Substitutions in a nanobody against a 3CxxC-type domain-containing protein

The target is a 3CxxC-type domain-containing protein from Adineta ricciae.

Target sequence: MSLGAFKSALGMSLYDNPLPNGDRWIMQRLTNVVHEYYDGWFDVLYRMQARYRCKGGHDWTSSWTMILFRFYRNEKKHFGLIRLKRFGQRCAKCKDDREYYTGSCTNDEVWYITQCVLFHILQKCYEKRPIRDLDVLPYIIGIQNVPSNKPGGMAHQRECCEACAANYCQEMYKKLNKMQ

Starting nanobody, numbered sequentially along the chain: QVQLQESGGGLVQAGGSLRLSCAASGNIVNILLNGWYRQAPGKERELVASIDDAGSTDYADSVKGRFTISRDNAKNTVYLQMNSLKPEDTAVYYCAAMAITRTSSGRLVLPFDYYWGQGTQVTVSS

Co-folded model of the target and the binder:
């Protein structure tokens, strides 16, 4: 399960290299993906390449796999929360299958993303680095491509994309300067 | 091991310009944050400018409009263009980085401590 891999990488990283003040950080599945500003909460959005397999036996590789991390630090109670949503894709070949399948992550990708999320936590929750005065969506502080050593996957199929249905793909396009 | 090597410091007259460079080498996967810090005699080290891997920059108020930070990701090099220099800018300038590295076991890690260069002296005469 992909949540377990991120939990493990987080736990091992924080055991070896704790964040300041010894705060505990808990990773959870994100169940509500609505775009809303909540004071003290931050989003980081990742785009990556991933492989999919549906129950009907079709395989595909996508160049547009989206993962959302939403985090918050409670300074008074000395804990932090990280909520993770791996956006899925529907199989374009299976007509009766409406299931969103999650793409596969390599161990390197899990560890890389975990370090990037910890970096943003350090910057925003501990060093309190200023948010740019041009942050139109201040709760989305990072939008990044994850490096891949594989050739590009299939083009983005919006009708099959869970992240599009949740209105997150627009933000990635804005950051990559592909759309206005 | 990550090593940072500064260059471009020196003596310059007030109103002049200098460009500092900092080349990073070692087992680097990605530099998430570069910074330039400075320390004048008897004073604490202070942040001058920073730039992250998305290109977002931050500047100390005392240098805004005069200094520009930039980076070349292909060379793992960060630059500080310093224009309209003042005697108050005299200090040792230090390059700093937070970077994801690959350990000998192949794991990717981010130390929360900065890597530091040895510093380069900038002296602005009146």
């Amino acid at each position: 399960m992909s949540l377990g891999a991120f939990k493990s990488a987080l736990g091992m990283s924080l055991y070896d290299n704790p964040l300041p003040n010894g705060d505990r950080w808990i990773m959870q599945r994100l169940t509500n993906v609505v775009h809303e500003y909540y004071d003290g909460w931050f989003d980081v959005l990742y785009r990556m390449q991933a492989r999919y397999r549906c129950k009907g036996g079709h395989d595909w590789t996508s160049s547009w796999t989206m993962i959302l991390f939403r985090f918050y630090r409670n300074e008074k109670k000395h804990f932090g929360l990280i909520r993770l949503k791996r956006f899925g894709q529907r199989c374009a070949k299976c007509k009766d299958d409406r299931e969103y399948y999650t793409g596969s992550c390599t161990n390197d990708e899990v560890w890389y993303i975990t370090q990037c999320v910890l970096f943003h936590i350090l910057q925003k929750c501990y060093e309190k680095r200023p948010i740019r005065d041009l942050d139109v969506l201040p709760y989305i502080i990072g939008i990044q491509n994850v490096p891949s050593n594989k050739p590009g996957g299939m083009a983005h199929q919006r009708e099959c994309c869970e992240a599009c249905a949740a209105n997150y793909c627009q933000e990635m396009y804005k950051k990559l300067n592909k759309m206005q | 091991q990550v090593q940072l090597q500064e260059s471009g410091g020196g003596l310059v007259q007030a109103g002049g310009s200098l460009r500092l460079s900092c080349a990073a080498s070692g087992n680097i996967v990605n530099i998430l944050l570069n910074g330039w810090y400075r320390q004048a005699p008897g004073k604490e080290r202070e942040l001058v400018a920073s730039i992250d891997d998305a290109g977002s920059t931050d500047y100390a108020d005392s240098v805004k409009g005069r200094f520009t930070i930039s980076r070349d990701n292909a060379k793992n090099t960060v630059y500080l263009q310093m224009n309209s220099l003042k005697p108050e800018d005299t200090a040792v300038y230090y390059c700093a980085a937070m970077a994801i590295t690959r350990t000998s076991s192949g794991r990717l890690v981010l130390p929360f401590d900065y890597y530091w260069g040895q510093g380069t002296q900038v002296t602005v005469s009146s």

All structures and binding changes described here are computed predictions, not measurements.

The first variant carries N30V in CDR1, where the asparagine lies against target Y112 and hydrogen-bonds to it. Predicted affinity falls sharply relative to the starting design, which remains the template. The variant has no reliable modelled position on the target, possibly because valine cannot supply the hydrogen bond.

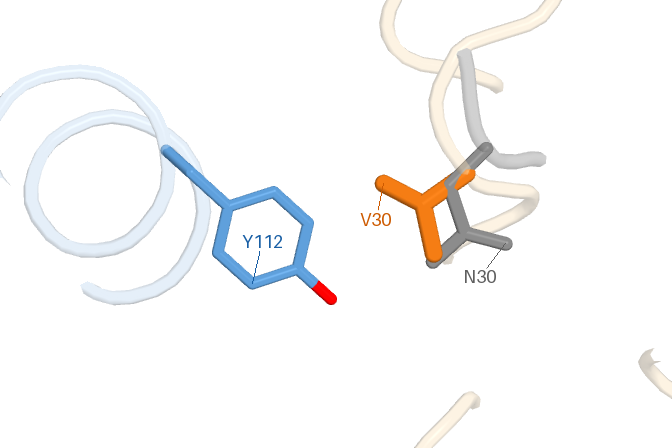
N30V beside target Y112, with the old side chain gray, the new one orange and the target's residues blue. Dashes in these pictures mark polar contacts in a single prediction; some don't hold up in repeat predictions, and the text doesn't count them.

L32W and D58P together replace a CDR1 leucine resting on target C116 and F119 and a CDR2 aspartate paired with target R132. They leave the nanobody a much weaker predicted binder and are discarded. The binding mode becomes uncertain. Tryptophan may be too bulky here, but the two effects cannot be separated.

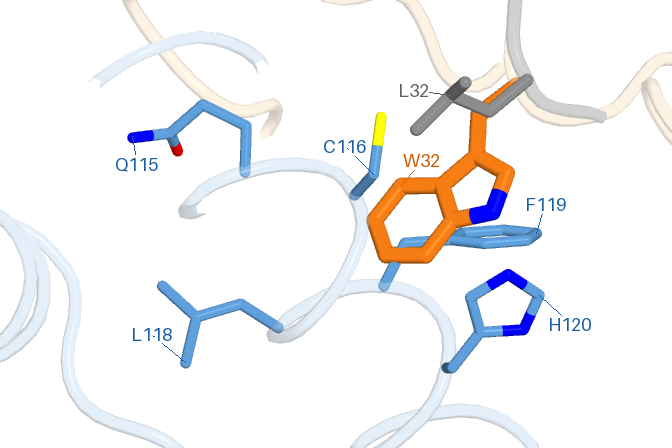
L32W laid onto the earlier design's pose, with target Q115, C116, L118, F119 and H120.

L32I alone changes the same leucine against target C116 and F119. It yields a binder expected to grip far less firmly than the template, with no dependable placement. Since isoleucine matches leucine in size, the site appears sensitive to where the side chain branches.

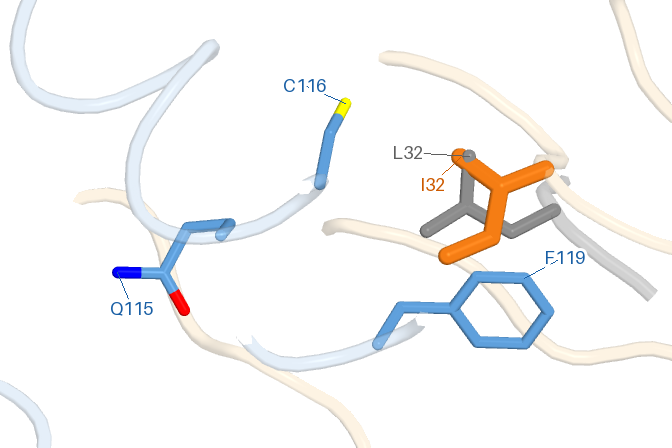
L32I with target Q115, C116 and F119.

In CDR3, R107I replaces an arginine that forms a salt bridge with target D16 and leans on W111, while Y114W replaces a tyrosine that grazes target Q123 and R129. When both enter the template, modelled binding declines steeply, and neither is kept. Binder I107 finds no lasting contact, W114 only brushes target R129, and binder L110 loses its backbone hydrogen bond to target N17. The lost salt bridge is a plausible cause, though it is not isolated.

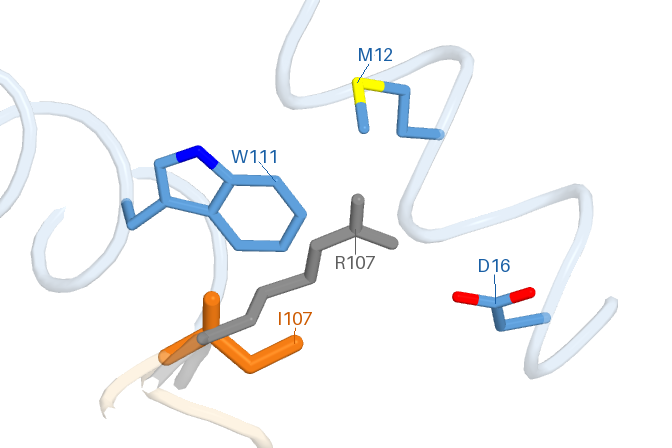
R107I with target M12, D16 and W111.

F112K replaces a CDR3 ring nestled among target N17, P18, L19, L118 and L122. The change is predicted to be roughly affinity-neutral, and the template stands. Lysine retains only the contact with target N17, so the contacts do not explain why it costs so little.

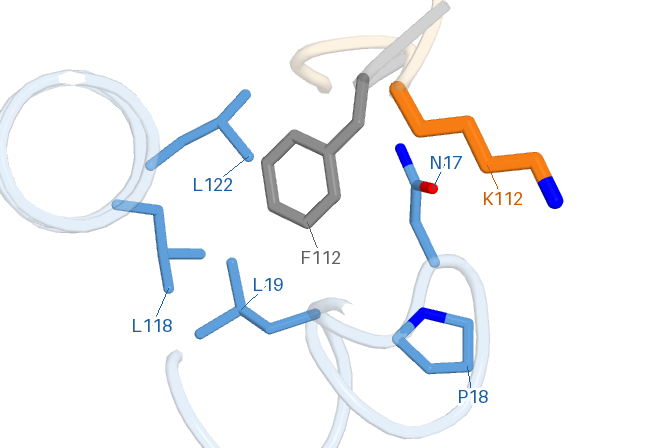
F112K with target N17, P18, L19, L118 and L122.

The T57Y variant alters a CDR2 threonine that just reaches target R132. Predicted affinity increases, and this variant becomes the template. The tyrosine only skims target R129 and R132, which leaves the reason for the gain unclear.

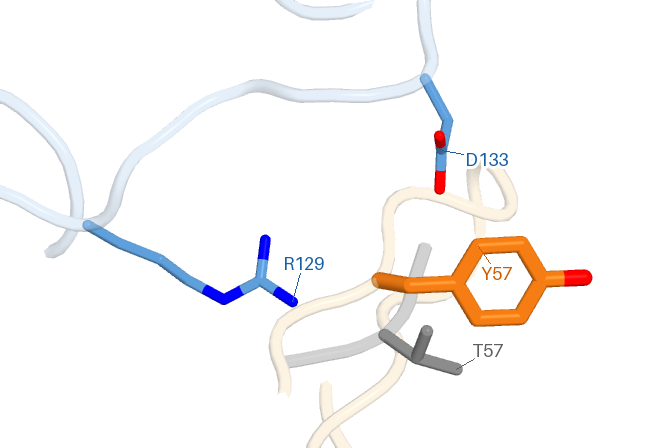
T57Y with target R129 and D133.

I100L changes a CDR3 isoleucine seated against target Y112 and Q115. It leaves the nanobody a weaker binder in the prediction and is dropped. Leucine keeps target Y112 but loses Q115. Binder R107 also parts from target W111, binder F112 from target P18, and binder L110 loses its backbone hydrogen bond to target Q115. Isoleucine's shape may help seat the whole loop.

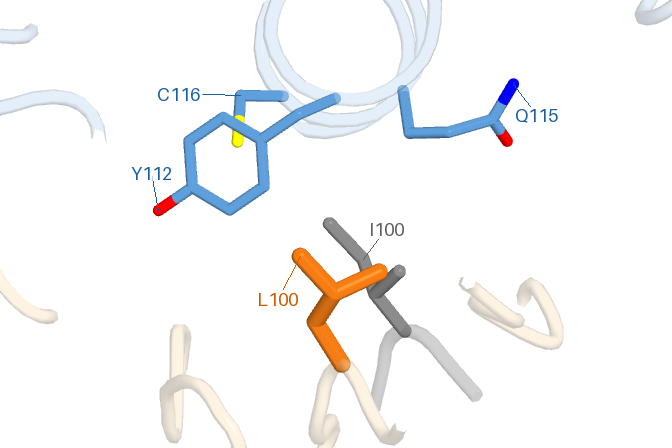
I100L with target Y112, Q115 and C116.

L33G removes a CDR1 side chain that rests on target F119. The resulting binder is predicted to hold the target much less firmly than the template does. Glycine scarcely reaches that ring, and a new contact between binder A54 and target G142 apparently cannot replace the lost hydrophobic packing. Glycine may also loosen the loop.

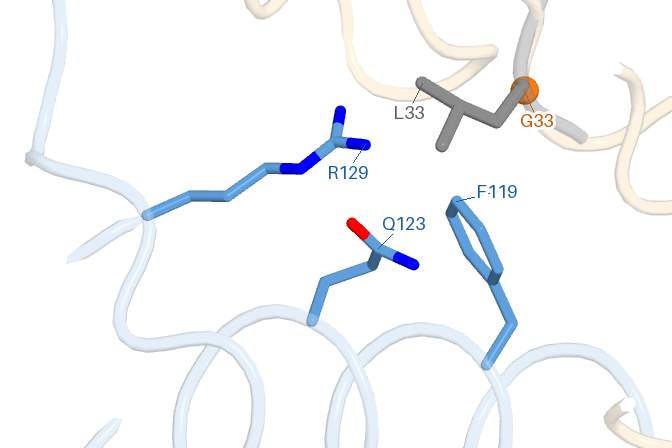
L33G with target F119, Q123 and R129.

S56K replaces a CDR2 serine that makes both backbone and side-chain hydrogen bonds with target R129. When it is introduced, computed binding declines greatly, so serine stays. No trustworthy arrangement of the complex emerges. A long, positive side chain probably suits neither this close hydrogen bonding nor the neighbourhood of target R129 and R132.

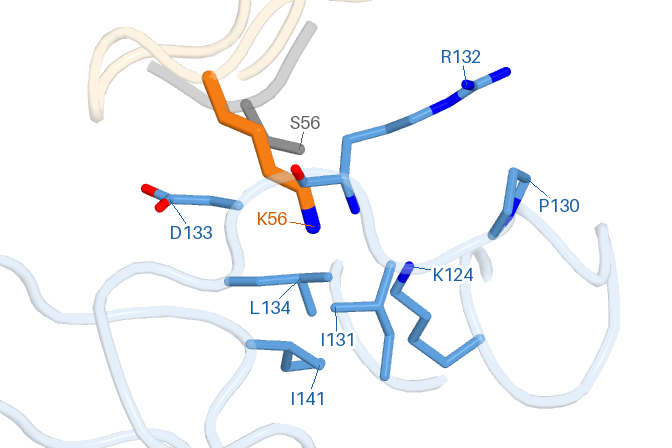
S56K with target K124, P130, I131, R132, D133, L134 and I141.

N30S shortens the CDR1 asparagine that touches and hydrogen-bonds to target Y112. The change is predicted to enhance affinity and joins the template. Serine preserves both interactions. Taken with the valine result, this suggests that a small polar side chain fits best, although the contacts alone do not show why serine surpasses asparagine.

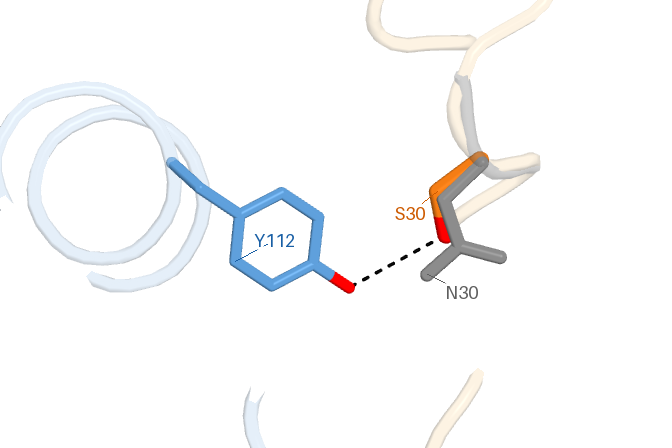
N30S with target Y112.

The next variant combines S50D, at a CDR2 serine hydrogen-bonded to target R129, with L108M, at a CDR3 leucine lying on target W111 and Y112. Modelled affinity increases, and both substitutions are carried forward. Binder D50 forms a salt bridge with target R129, and binder D52 now packs against that arginine too. The methionine keeps both aromatic contacts and also reaches target D108. Charge pairing, the longer flexible side chain or both could account for the gain.

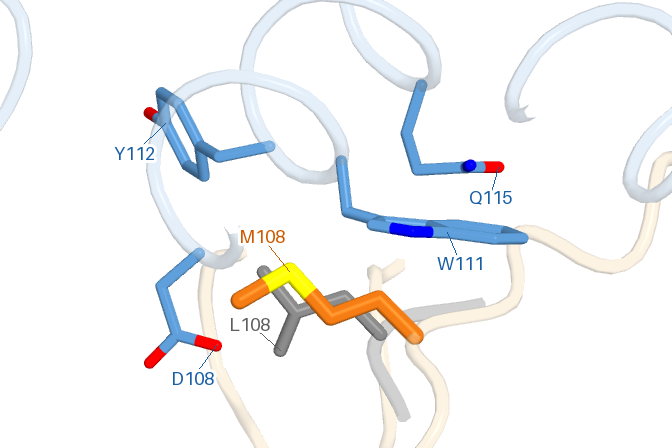
L108M with target D108, W111, Y112 and Q115.

D58P, now made alone, replaces the CDR2 aspartate that touches target P130 and pairs with R132. It leaves an about equally good predicted binder and is not adopted. Proline stays against target P130, while binder D52 leaves target F119 and R129 to form a salt bridge with R132. Binder G55 gains a backbone hydrogen bond to target R132, and binder Y57 settles against target R129. This rearrangement may compensate, and it points toward L32W as the cause of the earlier paired loss, although the template has since changed.

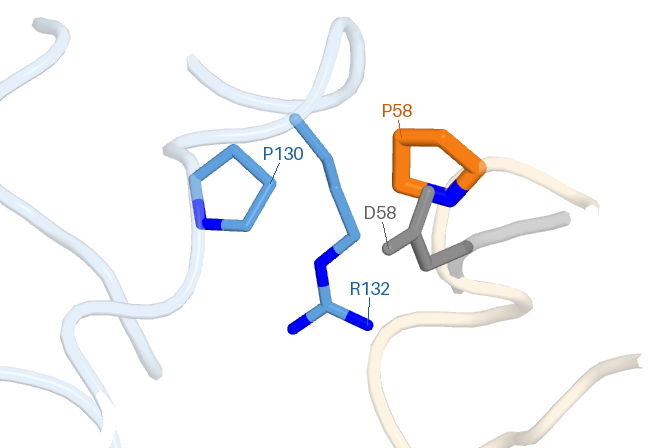
D58P with target P130 and R132.

S30P replaces the CDR1 serine that contacts and hydrogen-bonds to target Y112. It yields a binder expected to grip less firmly, so serine is retained. Proline still touches the ring but makes no hydrogen bond, which supports the inference that this position needs a polar group.

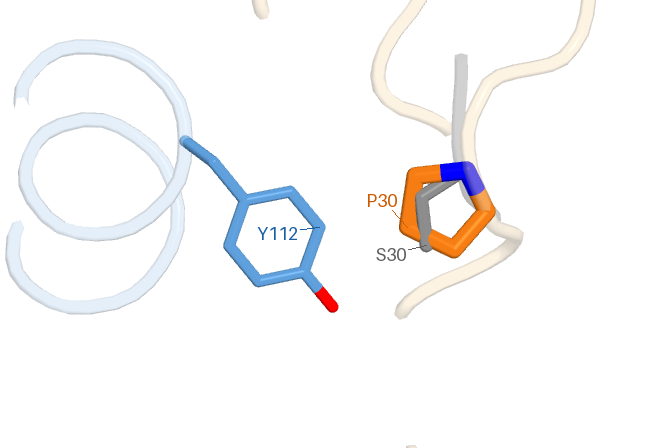
S30P with target Y112.

In CDR2, I51E changes an isoleucine at the fringe of target R129, and D53F changes an aspartate hydrogen-bonded to target H120 and Q144. When both are introduced, predicted binding holds about steady, and the template is unchanged. The glutamate remains peripheral. The phenylalanine lies against target C116, F119, H120 and Q144, with a backbone hydrogen bond to Q144, but binder V29 and S30 lose their packing against target Y112. Gains in one loop may be offset by losses in the other.

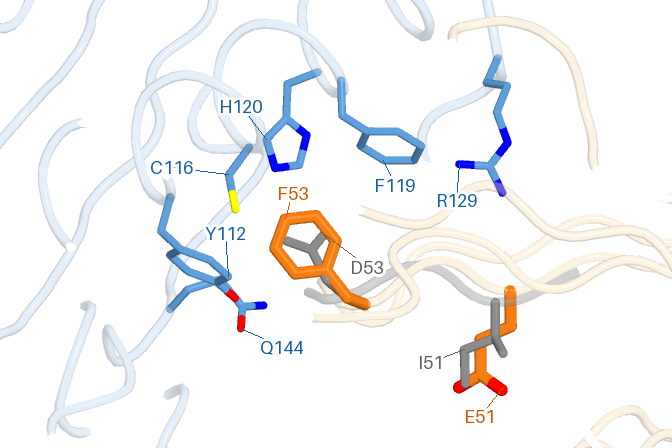
D53F and I51E with target Y112, C116, F119, H120, R129 and Q144.

I100L is next paired with R107Y in CDR3. The isoleucine rests on target Y112 and Q115, while the arginine meets target M12 and W111 and forms a salt bridge with D16. The pair is computed to reduce affinity severely and is set aside. Leucine keeps both contacts this time, but tyrosine finds no stable partner. Binder L110 loses its hold on target Q115 and makes a backbone hydrogen bond to N17 instead. Since I100L alone costs less on an earlier template, losing the arginine probably adds to the damage.

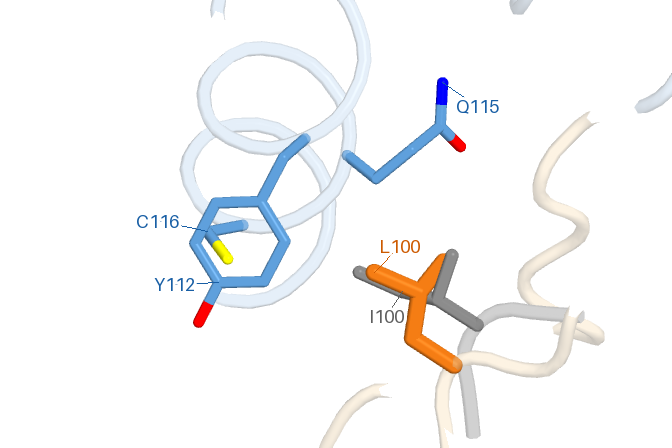
I100L with target Y112, Q115 and C116.

The D58I variant again replaces the CDR2 aspartate that meets target P130 and R132. Predicted affinity roughly matches that of the template, which is kept. Isoleucine gives up the salt bridge and lies against target R129 and P130. As with proline, the charge at this position appears dispensable.

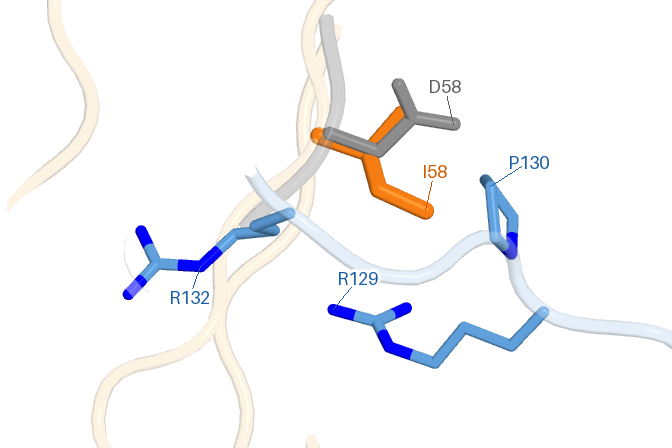
D58I with target R129, P130 and R132.

The best design carries N30S, S50D, T57Y and L108M. It is predicted to bind far better than the starting nanobody, through a confidently modelled interface in which binder Y57 now touches and hydrogen-bonds to target D133.

Final sequence: QVQLQESGGGLVQAGGSLRLSCAASGNIVSILLNGWYRQAPGKERELVADIDDAGSYDYADSVKGRFTISRDNAKNTVYLQMNSLKPEDTAVYYCAAMAITRTSSGRMVLPFDYYWGQGTQVTVSS

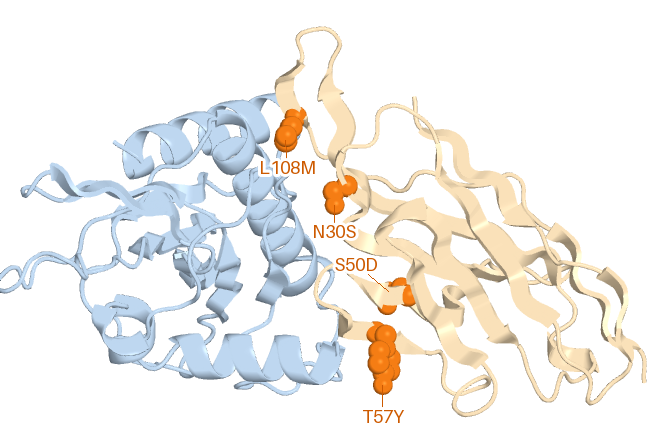
The whole final complex, with the target pale blue, the binder pale orange and the side chains that differ from the start as orange spheres.

The predictions favor a binder that covers the target's helical face around W111, Y112, Q115, C116 and F119 with closely fitted hydrophobic side chains: leucines at binder positions 32 and 33 and isoleucine at 100. They also favor a small hydrogen-bonding residue at binder position 30, facing target Y112, and probably arginine at 107, facing target D16. Toward the target loop from R129 to L134, they favor serine at binder position 56 and tyrosine at 57. Aspartate at 50, opposite target R129, and methionine at 108, on the helical face, are favored as a pair.

The predictions disfavor altered branching at binder positions 32 and 100, probably extra bulk at 32, glycine at 33, loss of the hydrogen bond at 30, and lysine at 56 beside the target's arginines. Binder positions 58 and 112 tolerate the single substitutions tried, and 51 and 53 tolerate their joint one, so a salt bridge or a broad contact in a model is not always essential to predicted binding.